# Mutating a nanobody against a Hyphomonadaceae ferredoxin

The target was a ferredoxin from Hyphomonadaceae.

Target sequence: MAYRIHIHRRSTHWAKPSEGNITLDEVKALALKYPYLDFVEREERVGIGQCCGGKVCWTDDNILMGFQFAEGQLTADYVDDETVCRALYLAGLLKAKVQGDEGEFYRAGADGVEHYKS

Starting nanobody, numbered sequentially along the chain: QVQLQESGGGVVGPGGSLRLACAFSGRTSGIRKMAWFRQTPGEERDFVAAIYLSDGFTSYGDFVEGRFTITRDNAKNTVNLQMNFLKPEDTADYYCAAFKLLSGGYLAEYWGQGTQVTVSS

All structures and effects on binding were computed by a prediction model, not measured.

## K33V

With K33V in CDR1, the binder's predicted affinity fell. The lysine had hydrogen-bonded to the backbone of target A31 and L37 and rested against L32, whereas the valine variant could not be placed reliably. Valine's short, nonpolar side chain cannot make those bonds, which probably explains the loss.

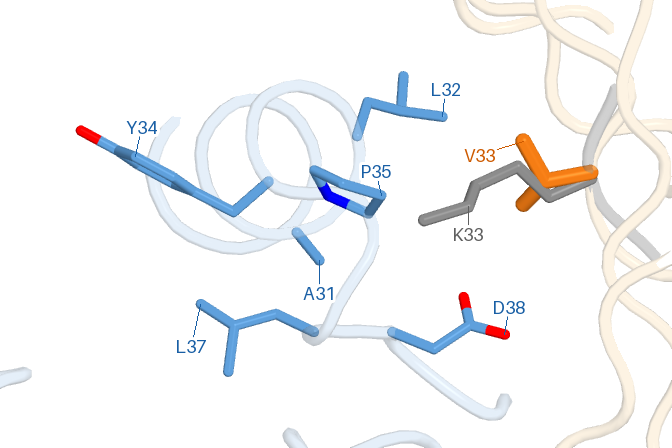
K33V laid onto the earlier pose, with the old side chain gray, the new one orange and target residues, including A31, L32 and L37, blue. Each close-up shows one of several predicted models, with close polar atoms joined by dashes; the text goes by what most predictions agree on, which may be fewer bonds.

## F57Y

Predicted affinity following F57Y in CDR2 turned out lower. The phenylalanine had lain along a target helix, touching D25, K28, A29 and L32. Tyrosine left the binding mode uncertain, perhaps because this snug patch could not accommodate an added hydroxyl.

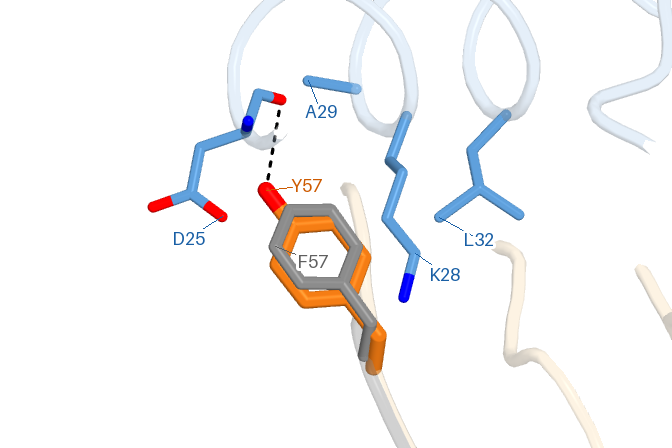
F57Y beside target D25, K28, A29 and L32.

## Y52Q

Given Y52Q in CDR2, the variant was expected to bind less well than the incumbent, still the starting design. The tyrosine had packed against target K28 and L32 and hydrogen-bonded to D38 and the F39 backbone. Glutamine gave no dependable complex, possibly because it offers too little nonpolar surface.

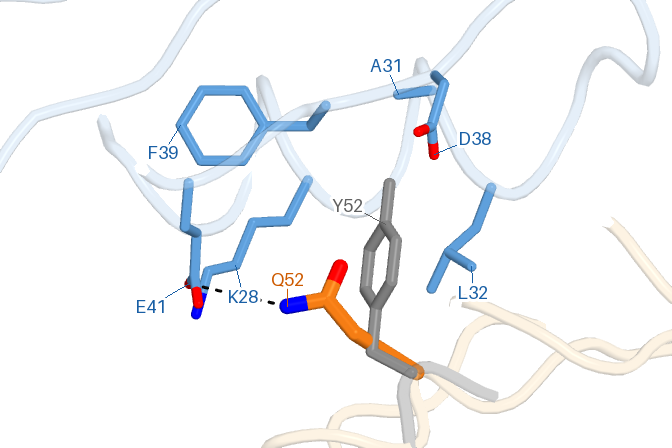
Y52Q near target K28, L32, D38 and F39.

## Y52L

The prediction for Y52L was roughly affinity-neutral. Leucine kept the packing against target K28 and L32 but lost the tyrosine's hydrogen bonds, while binder S54 gained one to target E41. Packing therefore seemed to be this position's main job. The incumbent kept its tyrosine.

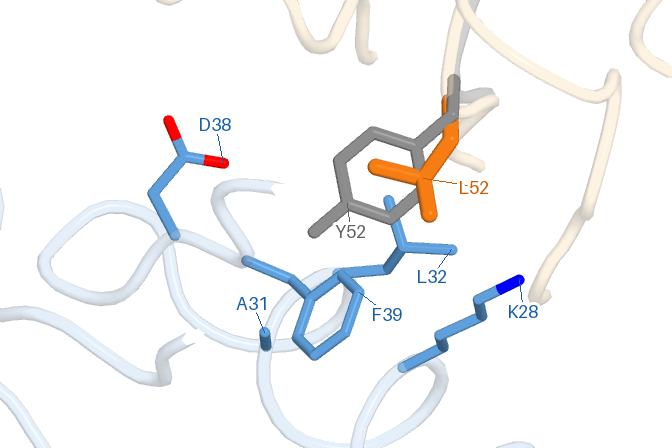
Y52L near target K28, L32, D38 and F39.

## S54T

With S54T in CDR2, modelled affinity held about steady. The serine had no consistent target contact in the incumbent, and threonine formed a hydrogen bond to target E41. That bond apparently added little, as is common when water competes for the same groups, and the mutation was not kept.

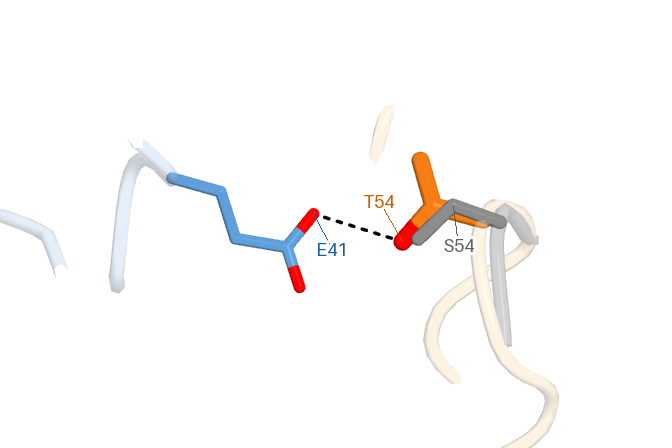
S54T beside target E41.

## L107K

Computed affinity following L107K in CDR3 came out lower. The leucine had nestled against target V40 and T59, and with lysine the model found no convincing fit. Placing a charge against this partly nonpolar surface was probably costly.

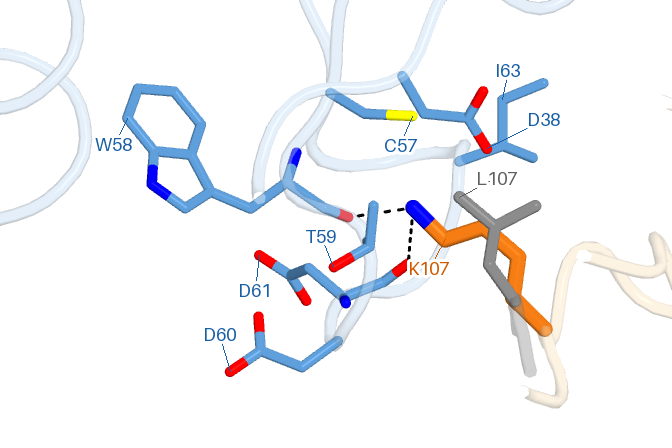
L107K with target C57, T59, I63 and their neighbours.

## Y52H

Given Y52H, the variant was expected to fall short of the incumbent in binding. Tyrosine's contacts with target K28, L32, D38 and F39 gave way to an uncertain pose. Like glutamine, histidine is more polar than the tolerated leucine, suggesting that hydrophobicity mattered more here than having a ring.

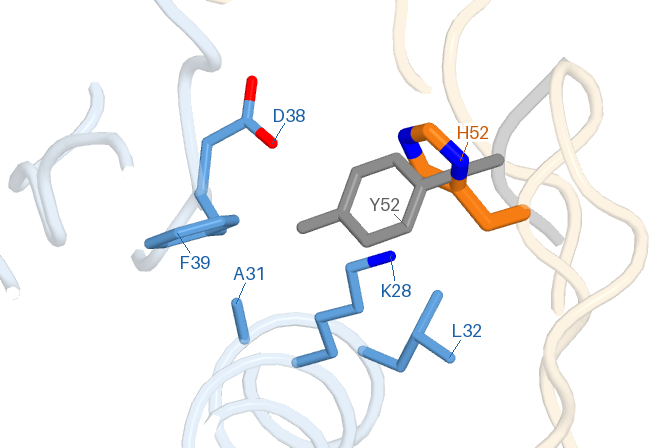
Y52H near target K28, L32, D38 and F39.

## R32T

R32T in CDR1 was predicted to be strongly affinity-enhancing. Arginine had formed a salt bridge with target D38 and leaned on V40, while threonine simply hydrogen-bonded to D38. Binder Y52 traded its own bond to D38 for one to the target's K28 backbone and packed against F39, and binder S54 gained a bond to target E41.

The shorter side chain may have let CDR1 and CDR2 settle better against the target strand. This variant became the incumbent.

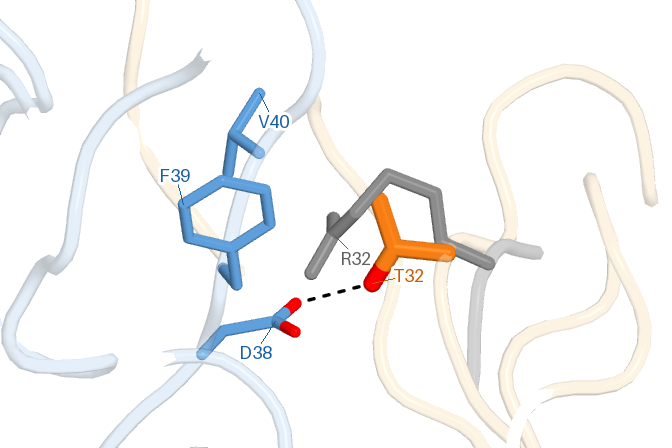
R32T beside target D38, F39 and V40.

## D55T

With D55T in CDR2, predicted affinity fell sharply. The aspartate had formed a salt bridge with target K28, despite lying near the like-charged E41. Neutral threonine yielded no trustworthy pose, suggesting that the attraction had outweighed the repulsion.

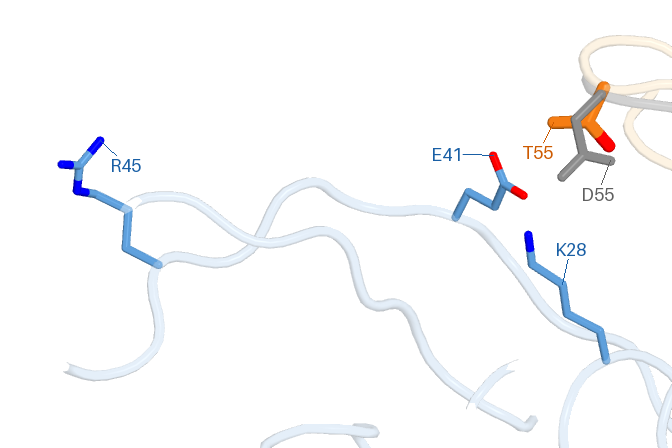
D55T near target K28, E41 and R45.

## F99R

Modelled affinity following F99R in CDR3 turned out far lower. Phenylalanine had packed against target P35 and T59. Arginine kept T59, lost P35 and formed a salt bridge with target D38, as did binder K33.

Meanwhile, binder T32 lost its hydrogen bond to D38, and binder K33 lost those to the target's Y34 and L37 backbone. The new charge pairs apparently could not repay the disruption.

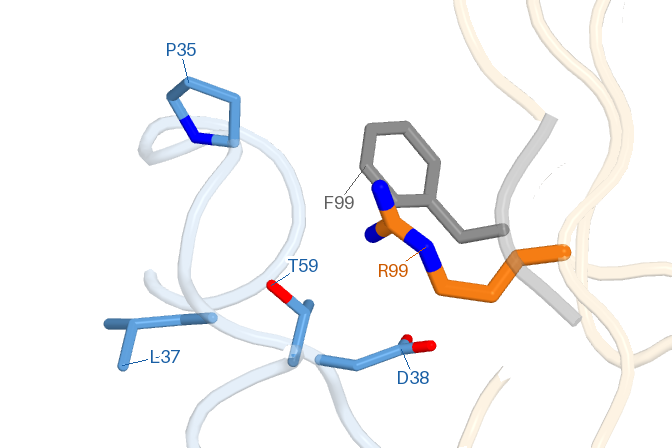
F99R among target P35, L37, D38 and T59.

## K33R

Given K33R, the variant was expected to bind far less well than the incumbent. The binder's lysine had bonded to the backbone of target A31, Y34 and L37 while touching L32 and D38. Arginine kept the charge but produced no reliable complex, so its broad, flat tip probably fitted this site poorly.

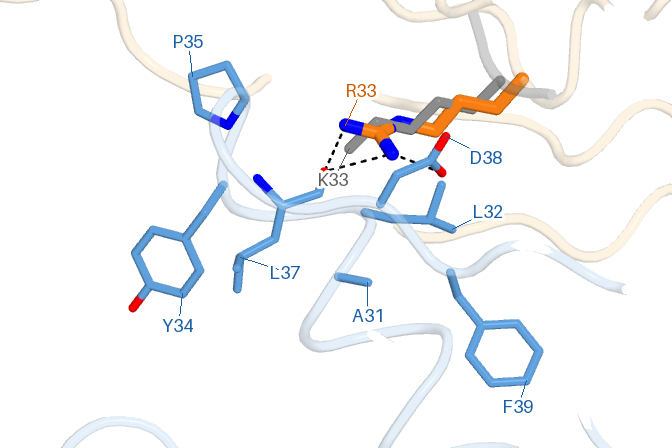
K33R among target A31, L32, Y34, L37 and D38.

## T32W

The prediction for T32W was strongly affinity-reducing. Threonine had hydrogen-bonded to target D38, whereas the tryptophan variant had no well-defined placement. A large, rigid ring may have crowded the target strand as well as removing the hydroxyl.

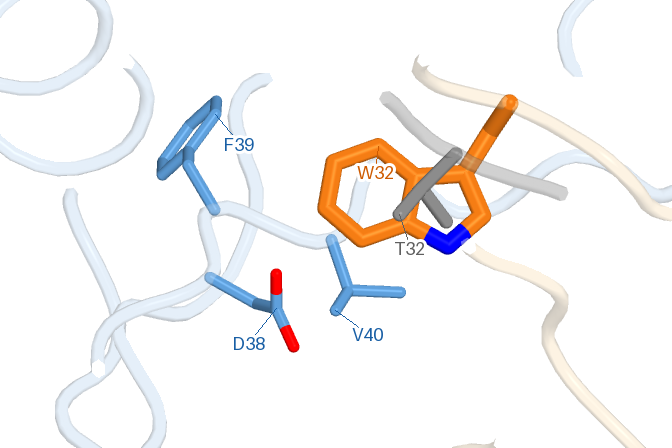
T32W beside target D38, F39 and V40.

## S54T on the R32T background

When the binder carried S54T alongside R32T, its predicted affinity fell. Serine now had a hydrogen bond to target E41, which threonine only grazed. The same mutation had been neutral earlier, presumably because serine then had no bond to lose.

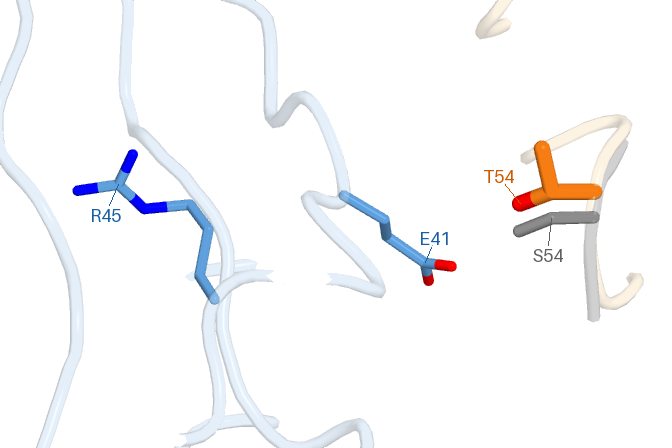
S54T near target E41 and R45.

## K33E

Computed affinity following K33E was far lower, and the binding mode became unclear. Glutamate cannot donate the hydrogen bonds that lysine made to the backbone of target A31, Y34 and L37, and it would likely repel their carbonyl oxygens and nearby D38. Together with valine and arginine, it pointed to a need for both lysine's charge and its shape.

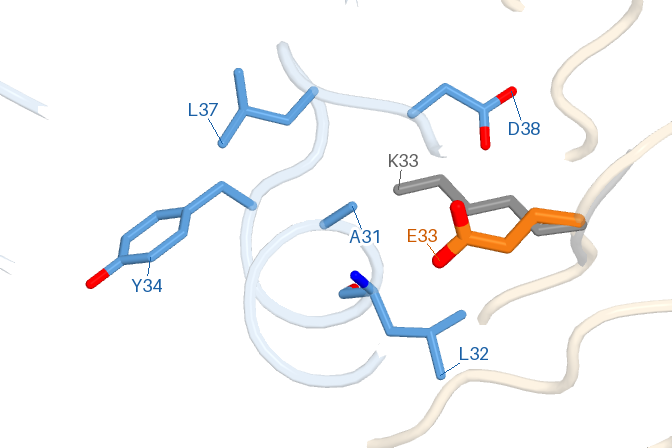
K33E laid onto the earlier pose, near target A31, Y34, L37 and D38.

## T32V

Given T32V, the variant was expected to trail the incumbent in binding by a wide margin. Valine is about threonine's size but lacks the hydroxyl for bonding to target D38, and the model could not settle on a complex. Small size alone was apparently not enough.

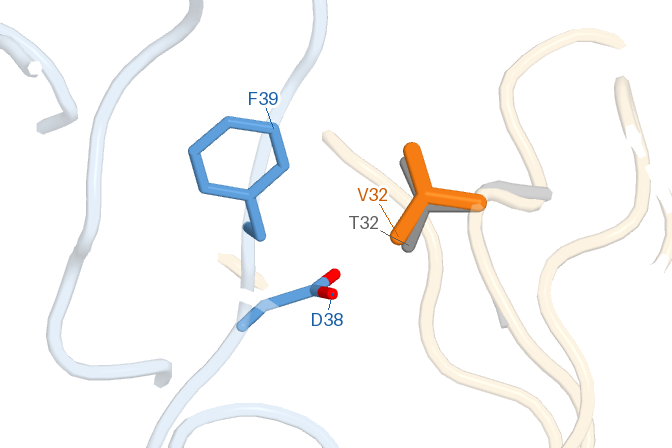
T32V laid onto the earlier pose, beside target D38 and F39.

## Y106T

Y106T in CDR3 was predicted to be about affinity-neutral. Tyrosine had rested on target D61 and N62, while threonine only brushed those residues and D60. Binder L107 gained packing with target C57 and a backbone hydrogen bond with D61, which may have compensated. The mutation was not carried forward.

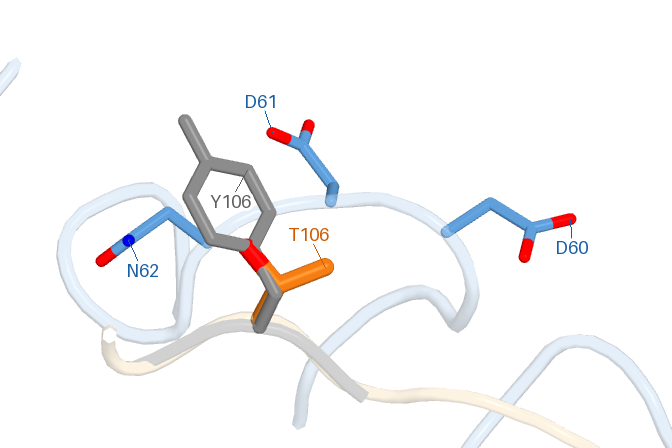
Y106T beside target D60, D61 and N62.

## E109H

With E109H in CDR3, predicted affinity rose. Glutamate had hydrogen-bonded to target T59, and histidine bonded to D60 instead. Binder L107 also gained packing against target C57 and backbone-to-backbone bonds with D60 and D61.

Removing a negative charge probably let CDR3 sit closer to this acidic loop. The variant, carrying R32T and E109H, became the incumbent.

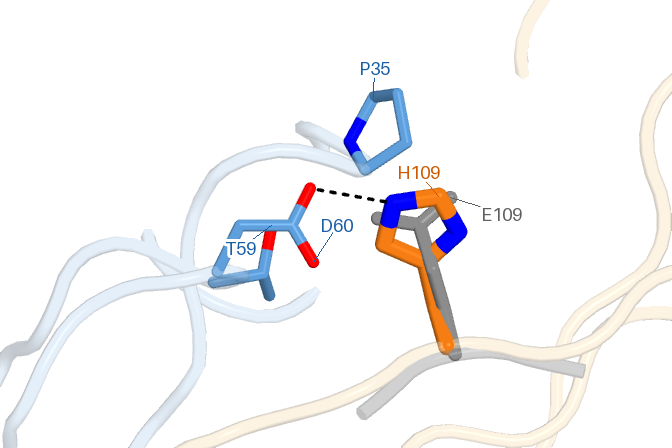
E109H near target P35, T59 and D60.

## Y52L on the R32T and E109H background

Predicted affinity following Y52L turned out higher this time. Leucine gave up tyrosine's hydrogen bonds to the backbone of target K28 and L32 but still packed against both residues and F39. Binder K33 gained a bond to the target's L32 backbone, and binder S54 gained packing against target E41.

The smaller hydrophobic side chain may have allowed a closer fit in this background, though the contacts do not fully explain why it had been neutral before. The mutation joined the incumbent.

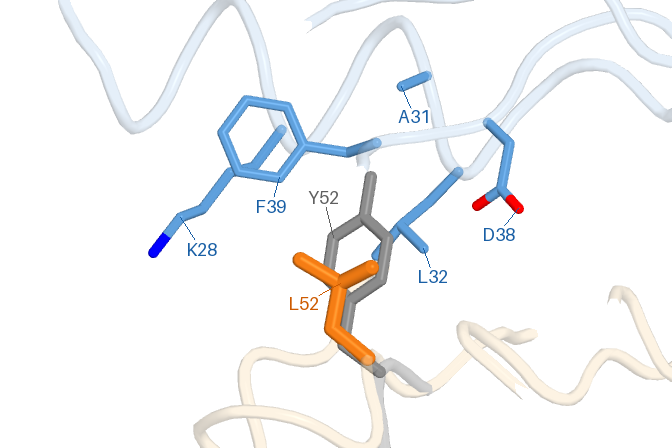
Y52L among target K28, L32 and F39.

## S59R

Given S59R in CDR2, the variant was expected to bind less well than the incumbent. Serine had touched target L32. Arginine also reached A29, but brought its charge near the target's K33.

Elsewhere, binder K33 lost its bond to the target's L32 backbone, binder S54 its bond to target E41, and binder L107 its packing against target V40. Repulsion and bulk may have nudged the interface out of place, and the serine stayed.

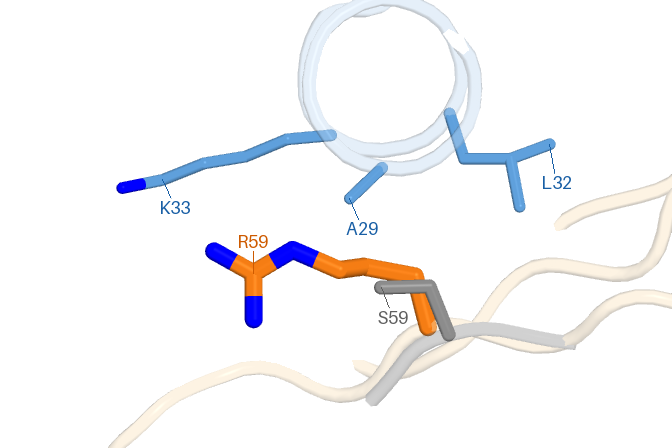
S59R beside target A29, L32 and K33.

## The final design: R32T, Y52L and E109H

The best design overall carried R32T, Y52L and E109H. It had a confidently modelled interface and was predicted to bind far better than the starting nanobody.

Final sequence: QVQLQESGGGVVGPGGSLRLACAFSGRTSGITKMAWFRQTPGEERDFVAAILLSDGFTSYGDFVEGRFTITRDNAKNTVNLQMNFLKPEDTADYYCAAFKLLSGGYLAHYWGQGTQVTVSS

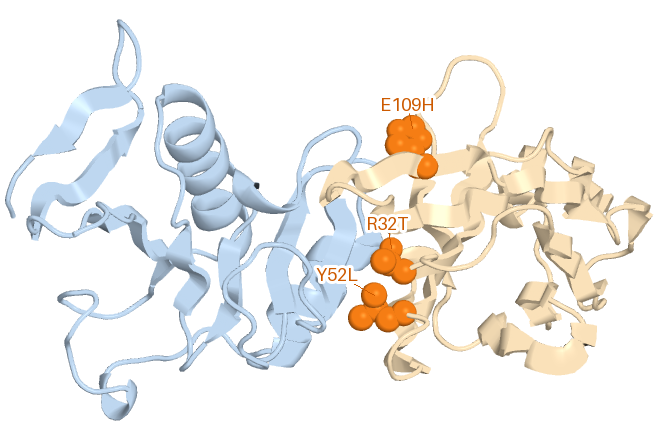
The final complex, with the target pale blue, the binder pale orange and the side chains changed by R32T, Y52L and E109H as orange spheres.

## What this target wants from a binder

In CDR1, the predictions favored lysine at position 33 to bond with the target backbone at A31, L32, Y34 and L37. At 32, they favored a small hydroxyl-bearing side chain, threonine, facing target D38.

In CDR2, they favored hydrophobic side chains against the target helix around K28 and L32, with leucine at binder position 52 and phenylalanine at 57. Beside these, binder D55 paired with target K28, and binder S54 with target E41.

In CDR3, they favored phenylalanine at 99 against target P35, leucine at 107 against target V40, C57 and I63, and histidine over glutamate at 109 beside target D60. Position 106 tolerated a smaller residue.

The predictions argued against replacing binder K33 or D55, putting tryptophan or valine at 32, using glutamine or histidine at 52, adding a hydroxyl at 57, or introducing long, positive side chains at 59, 99 or 107. Preferences at 52 and 54 shifted as the rest of the binder changed, so a neutral result held only for the background in which it was computed.